# Side-chain swaps in a minibinder for multidrug-efflux transporter 1 regulator

The target is multidrug-efflux transporter 1 regulator from Eubacteriales.

Target sequence: MKEYYRIGETASLMGITTQTLRFYDKIGLVKPIKIDPRTGYRYYAYEQFHFIDRIKYLQSLGMPLDDIKEVMLSKKVERLLPFLDQQKKVLEEEEKKIRLAKEKSEQGIDNAMYLRQYGYKISYDAFCKQKFRPDYYFIYLNEKVKDAPNILKLPEGDYLCFRERILEEAWNPQRIISYFQGKAKPELMLAMEYEDNLDNYAHANYEIQILLEKN

Starting binder sequence: MIVRAEDGRRYRIRLFEQPDGTLRLEVDEIDDDDNVIARAFVHTLPAAASTYGEKRQVRHTLHDAMRRNGLHSKILIAATINYAVDELEARA

The predicted pose of the binder on its target:
């Protein structure tokens, strides 16, 4: 793995132009980690790629560059929260319509914040026994891809969605057990991650999504 | 394990036990005849992971490491994470 990448390599890898990288430098948003005094070539470190991805993501949500710069340079995550909350509400309304009508599709969040872009397929039986036992970890695809063995296409249909906090497998499944009493067991149950505490891996909030009825 | 990424590139993921008990994860790009084109990624995993928190930490650490090393295929990343965590759990 390279320690440093030239501006052309960085632009190619990040799916942006060298013009964009030079502009980020000009406004102080992303600066080269090193400039070779002999050649004047700009170099970027691989750890800066994460910042570039975050900037691209925030721009895709419609955030003005001045606001992005303030959030990124202040390093205070709380300045991002009101904007993300607004975008979340907009996306939730559109997603609800999509869930009722067609296959689910999402873009871009995994690059900056790991917010609702990934999760687990879990067992209903294990959940009811207070066991967090994922069948597998998945990441939502933002683009159509040819069929492959490692791709699950989520059915269109009605999903029961609720939040659950996992603290070392200590939750109360009784409401869900009661809901499905006398009904067929769920065929599909997902736990979607929220990126609310990456420094505490023993705790997570999930949005649990249970397929009730296919369209 | 062999995985086809979104762009059609094929990868082979392998795990090797190291003398100190940790696991070496190798991700190689391969051609249509399964010959190695390039070593795309190498990473060291702990000897095992059994608790919810340990497995979650491995997933997030590996996800971030693969992205930092230029592997942006969501199919490849998810497949690699699942393969690694399953092995770490089995060794616990």
């Amino acid at each position: 793995m390279k320690e440093y990448y030239r501006i052309g390599e960085t632009a190619s890898l990040m799916g942006i132009t060298t013009q964009t990288l030079r502009f980020y430098d000009k406004i102080g948003l992303v600066k080269p980690i090193k400039i070779d005094p002999r050649t004047g070539y700009r170099y970027y470190a691989y750890e800066q790629f994460h910042f570039i991805d975050r900037i691209k993501y925030l721009q895709s949500l419609g955030m003005p560059l001045d606001d992005i710069k303030e959030v990124m340079l202040s390093k205070k995550v709380e300045r991002l929260l009101p904007f993300l909350d607004q975008q979340k509400k907009v996306l939730e309304e559109e997603e609800k319509k999509i869930r009722l009508a067609k296959e689910k599709s999402e873009q871009g969040i995994d690059n900056a914040m790991y917010l609702r872009q990934y999760g687990y397929k879990i067992s209903y039986d294990a959940f009811c026994k207070q066991k967090f036992r994922p069948d597998y970890y998945f990441i939502y695809l933002n683009e159509k891809v040819k069929d492959a063995p490692n791709i699950l296409k989520l059915p269109e249909g009605d999903y029961l969605c609720f939040r659950e906090r996992i603290l070392e497998e200590a939750w109360n499944p009784q409401r869900i057990i009661s809901y499905f009493q006398g009904k067929a067991k769920p065929e599909l149950m997902l736990a979607m991650e929220y990126e609310d505490n990456l420094d505490n891996y023993a705790h997570a909030n999930y949005e649990i999504q249970i397929l009730l009825e296919k369209n | 394990m062999i995985v086809r990424a979104e762009d059609g590139r094929r990868y082979r993921i392998r795990l090797f036990e190291q003398p100190d008990g940790t696991l070496r994860l190798e991700v190689d790009e391969i051609d249509d005849d399964d010959n190695v084109i390039a070593r795309a990624f190498v990473h060291t995993l702990p000897a095992a992971a059994s608790t919810y928190g340990e497995k979650r930490q491995v997933r997030h650490t590996l996800h971030d490491a693969m992205r930092r090393n230029g592997l942006h295929s969501k199919i490849l990343i998810a497949a690699t994470i699942n393969y690694a965590v399953d092995e770490l759990e089995a060794r616990a």

All structures and binding effects described here are computed, not measured.

## 1. Arg59Ser/Asp64Thr/Ile75Glu/Ala78Val

Keep or toss these binder swaps? Toss; predicted binding is far worse than for the starting design, which remains the incumbent.

In the binder's first helix, Arg59 lies against target Tyr120 and Tyr137, while Asp64 has no steady partner. In its second, Ile75 meets target Leu141 and Ile151, and Ala78 meets target Ile139. The mutant cannot be placed reliably. A charged glutamate among hydrophobic residues is one plausible cause.

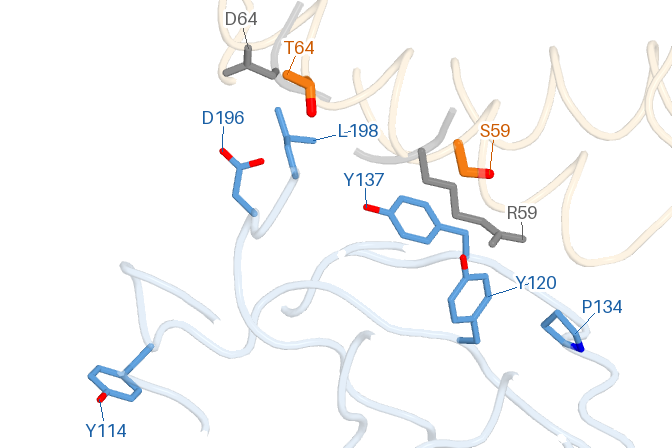
Arg59Ser/Asp64Thr near target Tyr120 and Tyr137, with old side chains gray, new ones orange and target residues blue. In every panel, a dashed line is a polar contact in that particular model; the text follows the consensus of the predictions, so the two can differ.

## 2. Glu6Ile

Should Glu6Ile be avoided? Yes, predicted binding drops sharply.

Glu6, in a binder loop, rests against target Leu141 and Val145. Isoleucine might seem a natural match for these nonpolar neighbours, yet no convincing complex emerges. The contacts do not explain why.

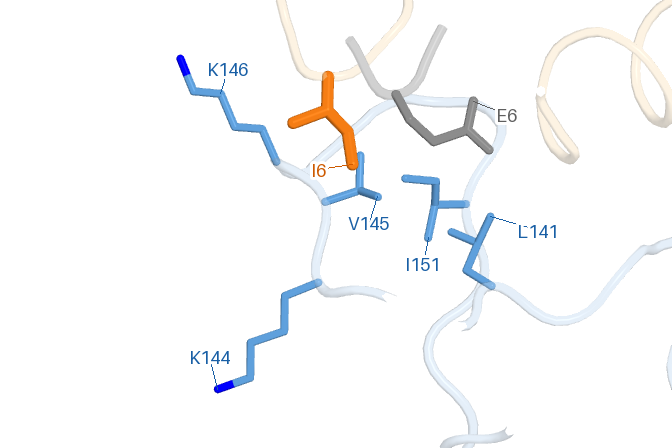
Glu6Ile beside target Leu141, Lys144, Val145 and Lys146.

## 3. Asn69Ala/Ala79Asn

Does this pair hurt binding? Yes, it is predicted to.

Binder Asn69, in the first helix, has no lasting target contact, and Ala79, in the second, only grazes target Asn150. The mutant's placement becomes uncertain, for reasons these sparse contacts leave open.

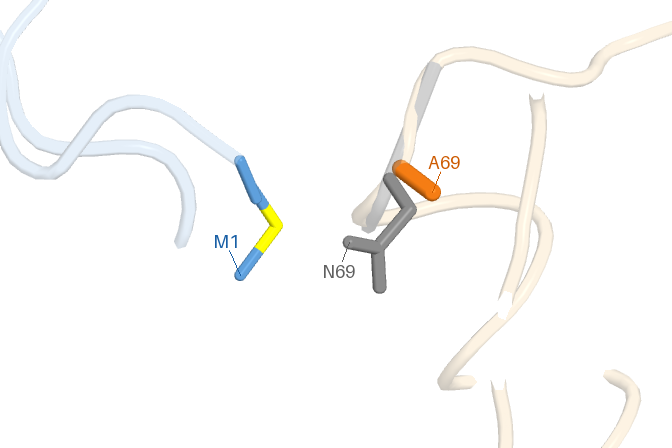
Asn69Ala with target Met1.

## 4. Val3Leu/Arg56Leu/His60Asn/Arg68Tyr

True or false: these swaps change binding very little? False; modelled binding deteriorates badly.

On the binder's first helix, Arg56 forms a salt bridge with target Glu193 and leans on Tyr201 and Ala204, while His60 meets target Tyr118 and Tyr201. Binder Val3 and Arg68 make little or no contact. Leucine cannot supply the salt bridge, which may help explain why the mutant has no dependable fit.

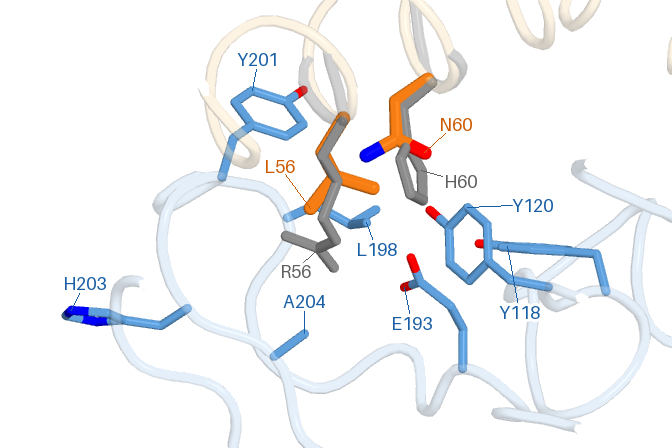
Arg56Leu/His60Asn among target Tyr118, Glu193 and Tyr201.

## 5. Tyr52Ser/Ile81Val

What verdict does this pair earn? Unfavourable; predicted binding goes far down.

Binder Tyr52, in the first helix, nestles among target Phe132, Ile166, Ala202 and Tyr206, hydrogen-bonding to the last. Binder Ile81, in the second, covers target Tyr137. Both swaps shrink a side chain, probably sacrificing buried surface, and no clear binding position remains.

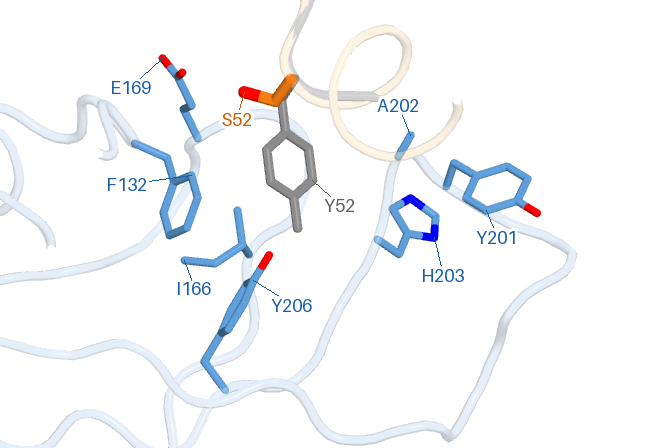
Tyr52Ser among target Phe132, Ile166, Ala202 and Tyr206.

## 6. Arg56Leu/Arg59Gly/His60Leu/Lys74Gln

Does this mutant recognize the target better? No, computed recognition is much poorer.

The swaps replace three binder side chains that touch target tyrosines, including the arginine paired with target Glu193, plus a lysine lying against target Ile139 and Leu141. No trustworthy complex results. Lost charge pairing and a helix-loosening glycine could both contribute.

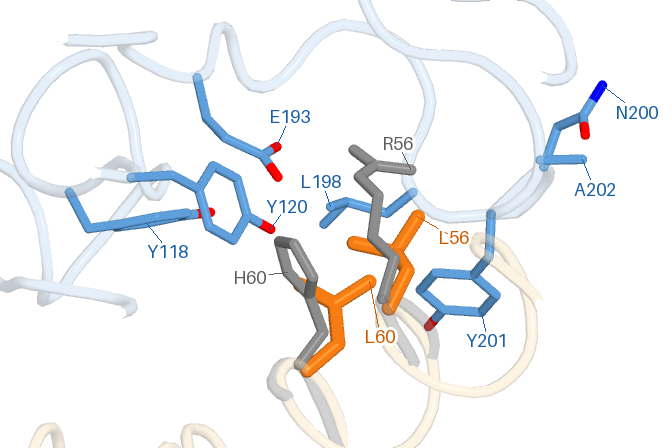
Arg56Leu/His60Leu near target Tyr118, Glu193 and Tyr201.

## 7. Ile75Met

Ile75Met: keep or toss? Toss; predicted binding worsens.

Binder Ile75 sits against target Leu141 and Ile151, and with methionine there the docking becomes uncertain. Both residues are hydrophobic, so this patch may prefer isoleucine's compact, branched shape to a flexible chain.

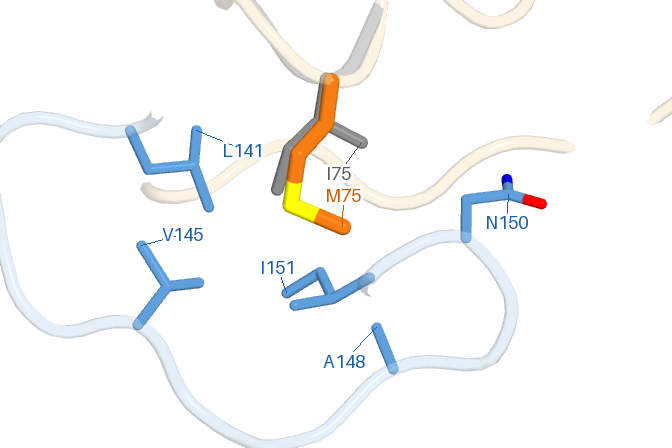
Ile75Met beside target Leu141, Val145 and Ile151.

## 8. Lys74Asn

Should Lys74Asn be avoided? No, it boosts predicted binding, and this mutant becomes the incumbent.

In the binder's second helix, asparagine keeps lysine's contact with target Ile139 and its hydrogen bond to the backbone of target Tyr140. It gives up target Leu141, and the binder shifts position. A shorter side chain may hold that bond at less cost in flexibility.

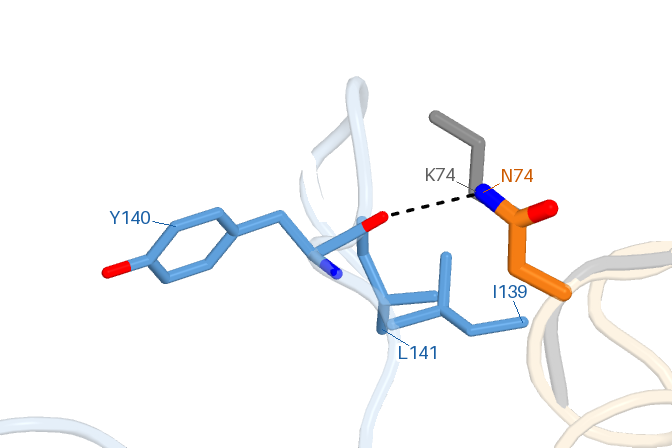
Lys74Asn beside target Ile139, Tyr140 and Leu141.

## 9. Glu6Gln/Arg59Lys/Asn74Ser/Ile81Ser

Do these swaps hurt binding? Yes, severely, according to the prediction.

In the incumbent, Glu6 touches target Leu141 and Val145, Asn74 bonds to the target backbone, and Arg59 and Ile81 both meet target Tyr137. The mutant lacks a reliable bound arrangement. The serines may be too small to maintain those contacts, though no swap is tested alone.

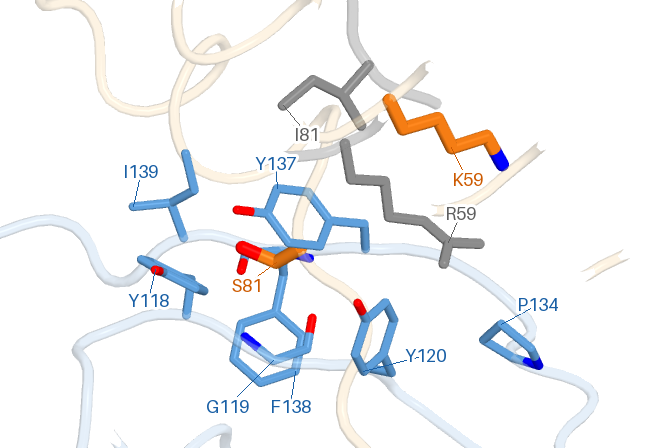
Arg59Lys/Ile81Ser near target Tyr120, Tyr137 and Ile139.

## 10. Arg4Thr/Asn35Arg/Lys55Arg/Arg59Val

True or false: this mutant binds much like the incumbent? False; predicted binding improves, and all four swaps carry forward.

In the binder's first helix, Lys55 has no steady partner, whereas Arg55 forms a salt bridge with target Glu169, despite the like charge of target Arg133 nearby. Binder Val59 retains target Tyr137 but releases Tyr120, and binder Arg56 stops resting against target Tyr201. Binder positions 4 and 35 stay out of the interface. The new bridge is a plausible source of the gain, but is not isolated here.

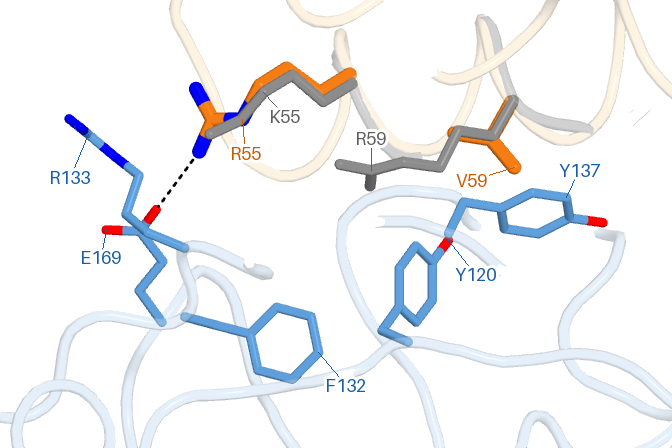
Lys55Arg/Arg59Val with target Tyr120, Arg133, Tyr137 and Glu169.

## 11. Arg14Glu/Val58Leu

What is the verdict on this pair? Favourable; modelled binding goes up, making this the incumbent.

Neither binder position, 14 in the second strand or 58 in the first helix, steadily touches the target before or after. Binder Arg56 does settle back against target Tyr201, suggesting an indirect effect through the binder's own structure.

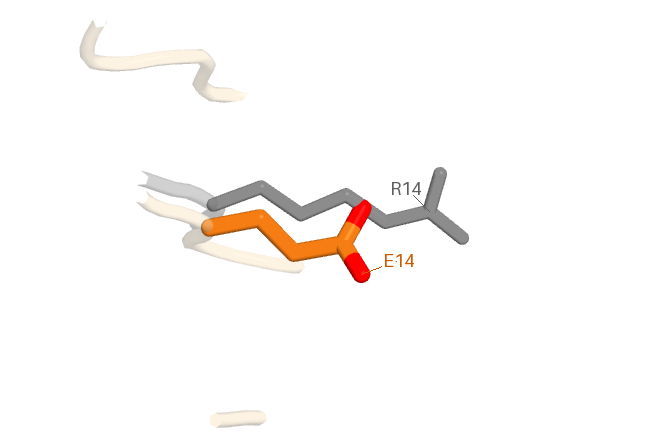
Arg14Glu, with no target residue close enough to draw.

## 12. Glu6Asp/Asn74Lys/Glu89Asp/Ala92Ser

Do these swaps improve recognition of the target? No, predicted recognition worsens.

Binder Glu6 touches target Val145, and Glu89, in the second helix, pairs with target Arg133. The aspartates keep neither contact, presumably for lack of reach. Binder Lys74 regains target Leu141, while position 92 stays free. Elsewhere, binder His60 gains a hydrogen bond to target Tyr118, but Arg55 loses its salt bridge and Arg56 its bond to the backbone of target Tyr201.

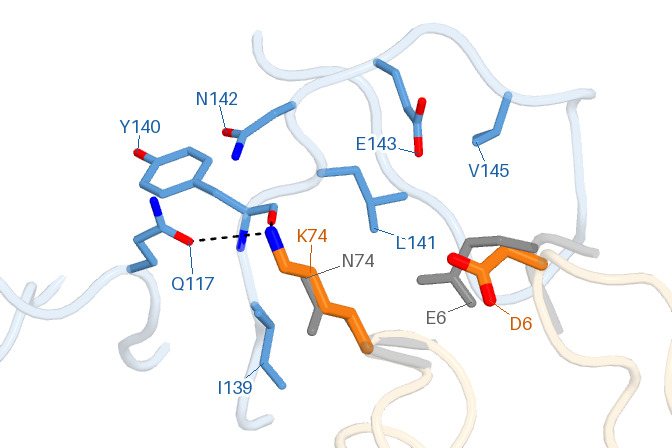
Glu6Asp/Asn74Lys near target Ile139, Tyr140, Leu141 and Val145.

## 13. Arg55Gln

Is Arg55Gln one to keep or toss? Toss; computed binding falls steeply.

Neutral glutamine forfeits the salt bridge to target Glu169 and merely brushes target Pro134. The binder moves: its Ile75 reaches target Val145, but its Arg56 loses hydrogen bonds to the target backbone and its His60 comes off target Tyr118. This single swap suggests that the bridge helps position the first helix.

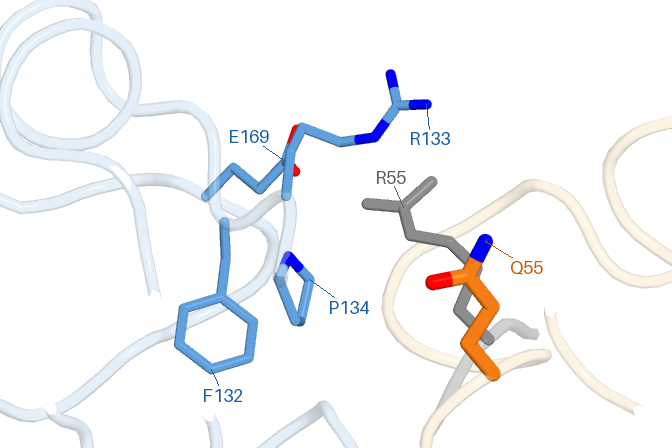
Arg55Gln near target Arg133, Pro134 and Glu169.

## 14. Gln57Ile

Should Gln57Ile be avoided? Yes, binding is expected to drop greatly.

At this position in the binder's first helix, both side chains touch target Tyr201. The losses appear at target Glu169, which parts from binder Tyr52 and Arg55. The branched isoleucine may nudge the helix out of alignment.

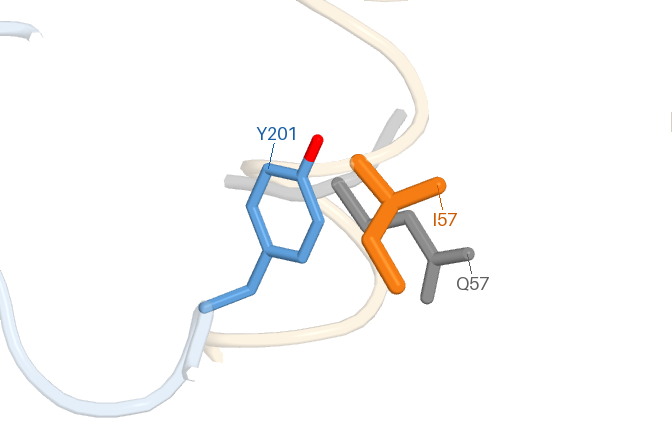
Gln57Ile beside target Tyr201.

## 15. Gly53Thr/Val59Leu

Does this pair hurt binding? Yes, predicted binding weakens.

Both swaps enlarge residues in the binder's first helix. Thr53 presses on target Tyr201 and Ala202, which glycine only skims, and Leu59 reaches target Tyr120 as well as Tyr137. However, binder Arg56 loses target Ala204, and binder His60 loses target Leu198. The added bulk may displace more useful contacts.

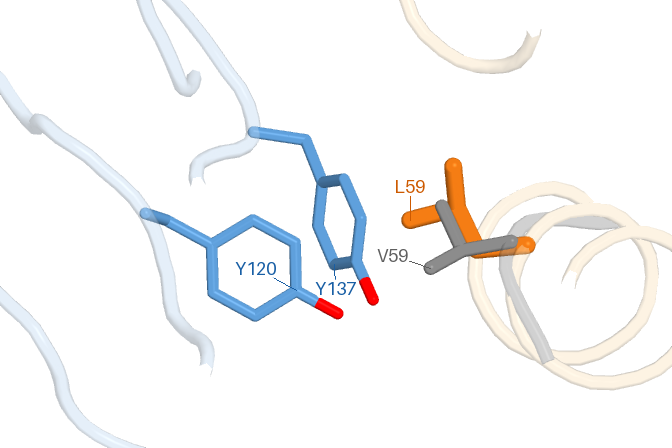
Val59Leu beside target Tyr120 and Tyr137.

## 16. Asn82Trp

True or false: Asn82Trp makes little difference to binding? False; predicted binding deteriorates greatly.

Asn82, in the binder's second helix, lies against target Tyr136 and Tyr137 and hydrogen-bonds to the latter's backbone. With tryptophan, no credible complex appears. Its large ring probably neither fits the space nor reproduces the amide's bond.

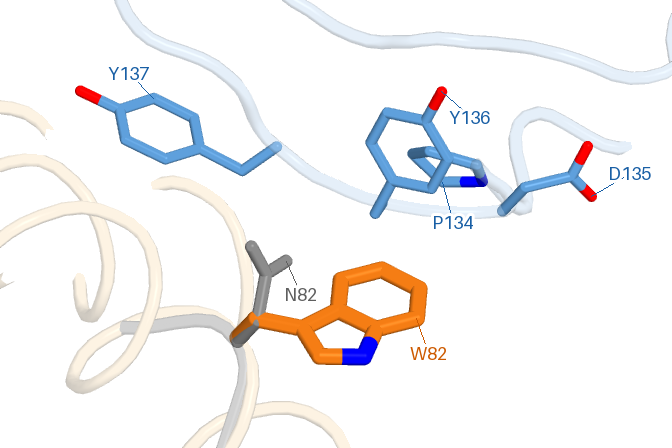
Asn82Trp beside target Tyr136 and Tyr137.

## What does this target want from a binder?

The best design is mutant 11, which carries Arg4Thr/Arg14Glu/Asn35Arg/Lys55Arg/Val58Leu/Arg59Val/Lys74Asn. It is predicted to bind far better than the start, with a confidently modelled interface.

Final binder sequence: MIVTAEDGRRYRIELFEQPDGTLRLEVDEIDDDDRVIARAFVHTLPAAASTYGERRQLVHTLHDAMRRNGLHSNILIAATINYAVDELEARA

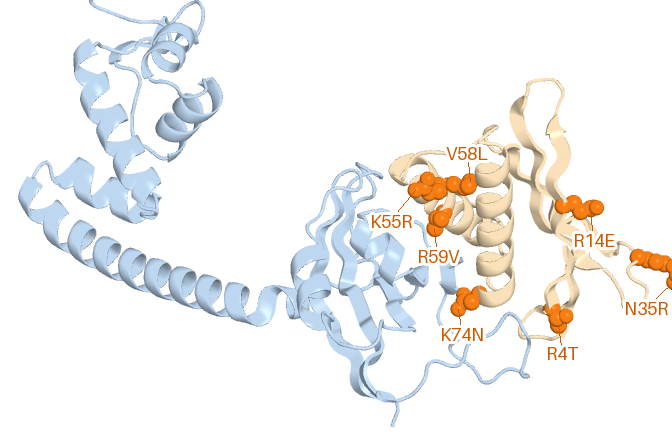
The whole final complex, with the target pale blue, the binder pale orange and side chains that differ from the start as orange spheres.

On the binder's first helix, the predictions favor arginines facing acids: Arg55 with target Glu169, and Arg56 with target Glu193 and Asp196. Around them, the rings of binder Tyr52, His60 and His63 combine packing with hydrogen bonds on a tyrosine-rich surface. Polar Gln57 and compact Val59 complete this face of the binder.

On the second helix, they favor asparagines at 74 and 82 to bond with the target backbone. Nonpolar Ile75, Ile77, Ala78 and Ile81 cover target Tyr137, Ile139 and Leu141. Glutamates at binder position 89 and loop position 6 reach target Arg133 and Val145, respectively.

Single swaps support the choices at binder positions 6, 55, 57, 74, 75 and 82; the rest are inferred from contacts or combined swaps. The predictions argue against neutralizing the bridging arginines, shortening Tyr52, Ile81 or the contacting glutamates, and replacing polar Glu6, Gln57 or Asn82 with hydrophobic bulk.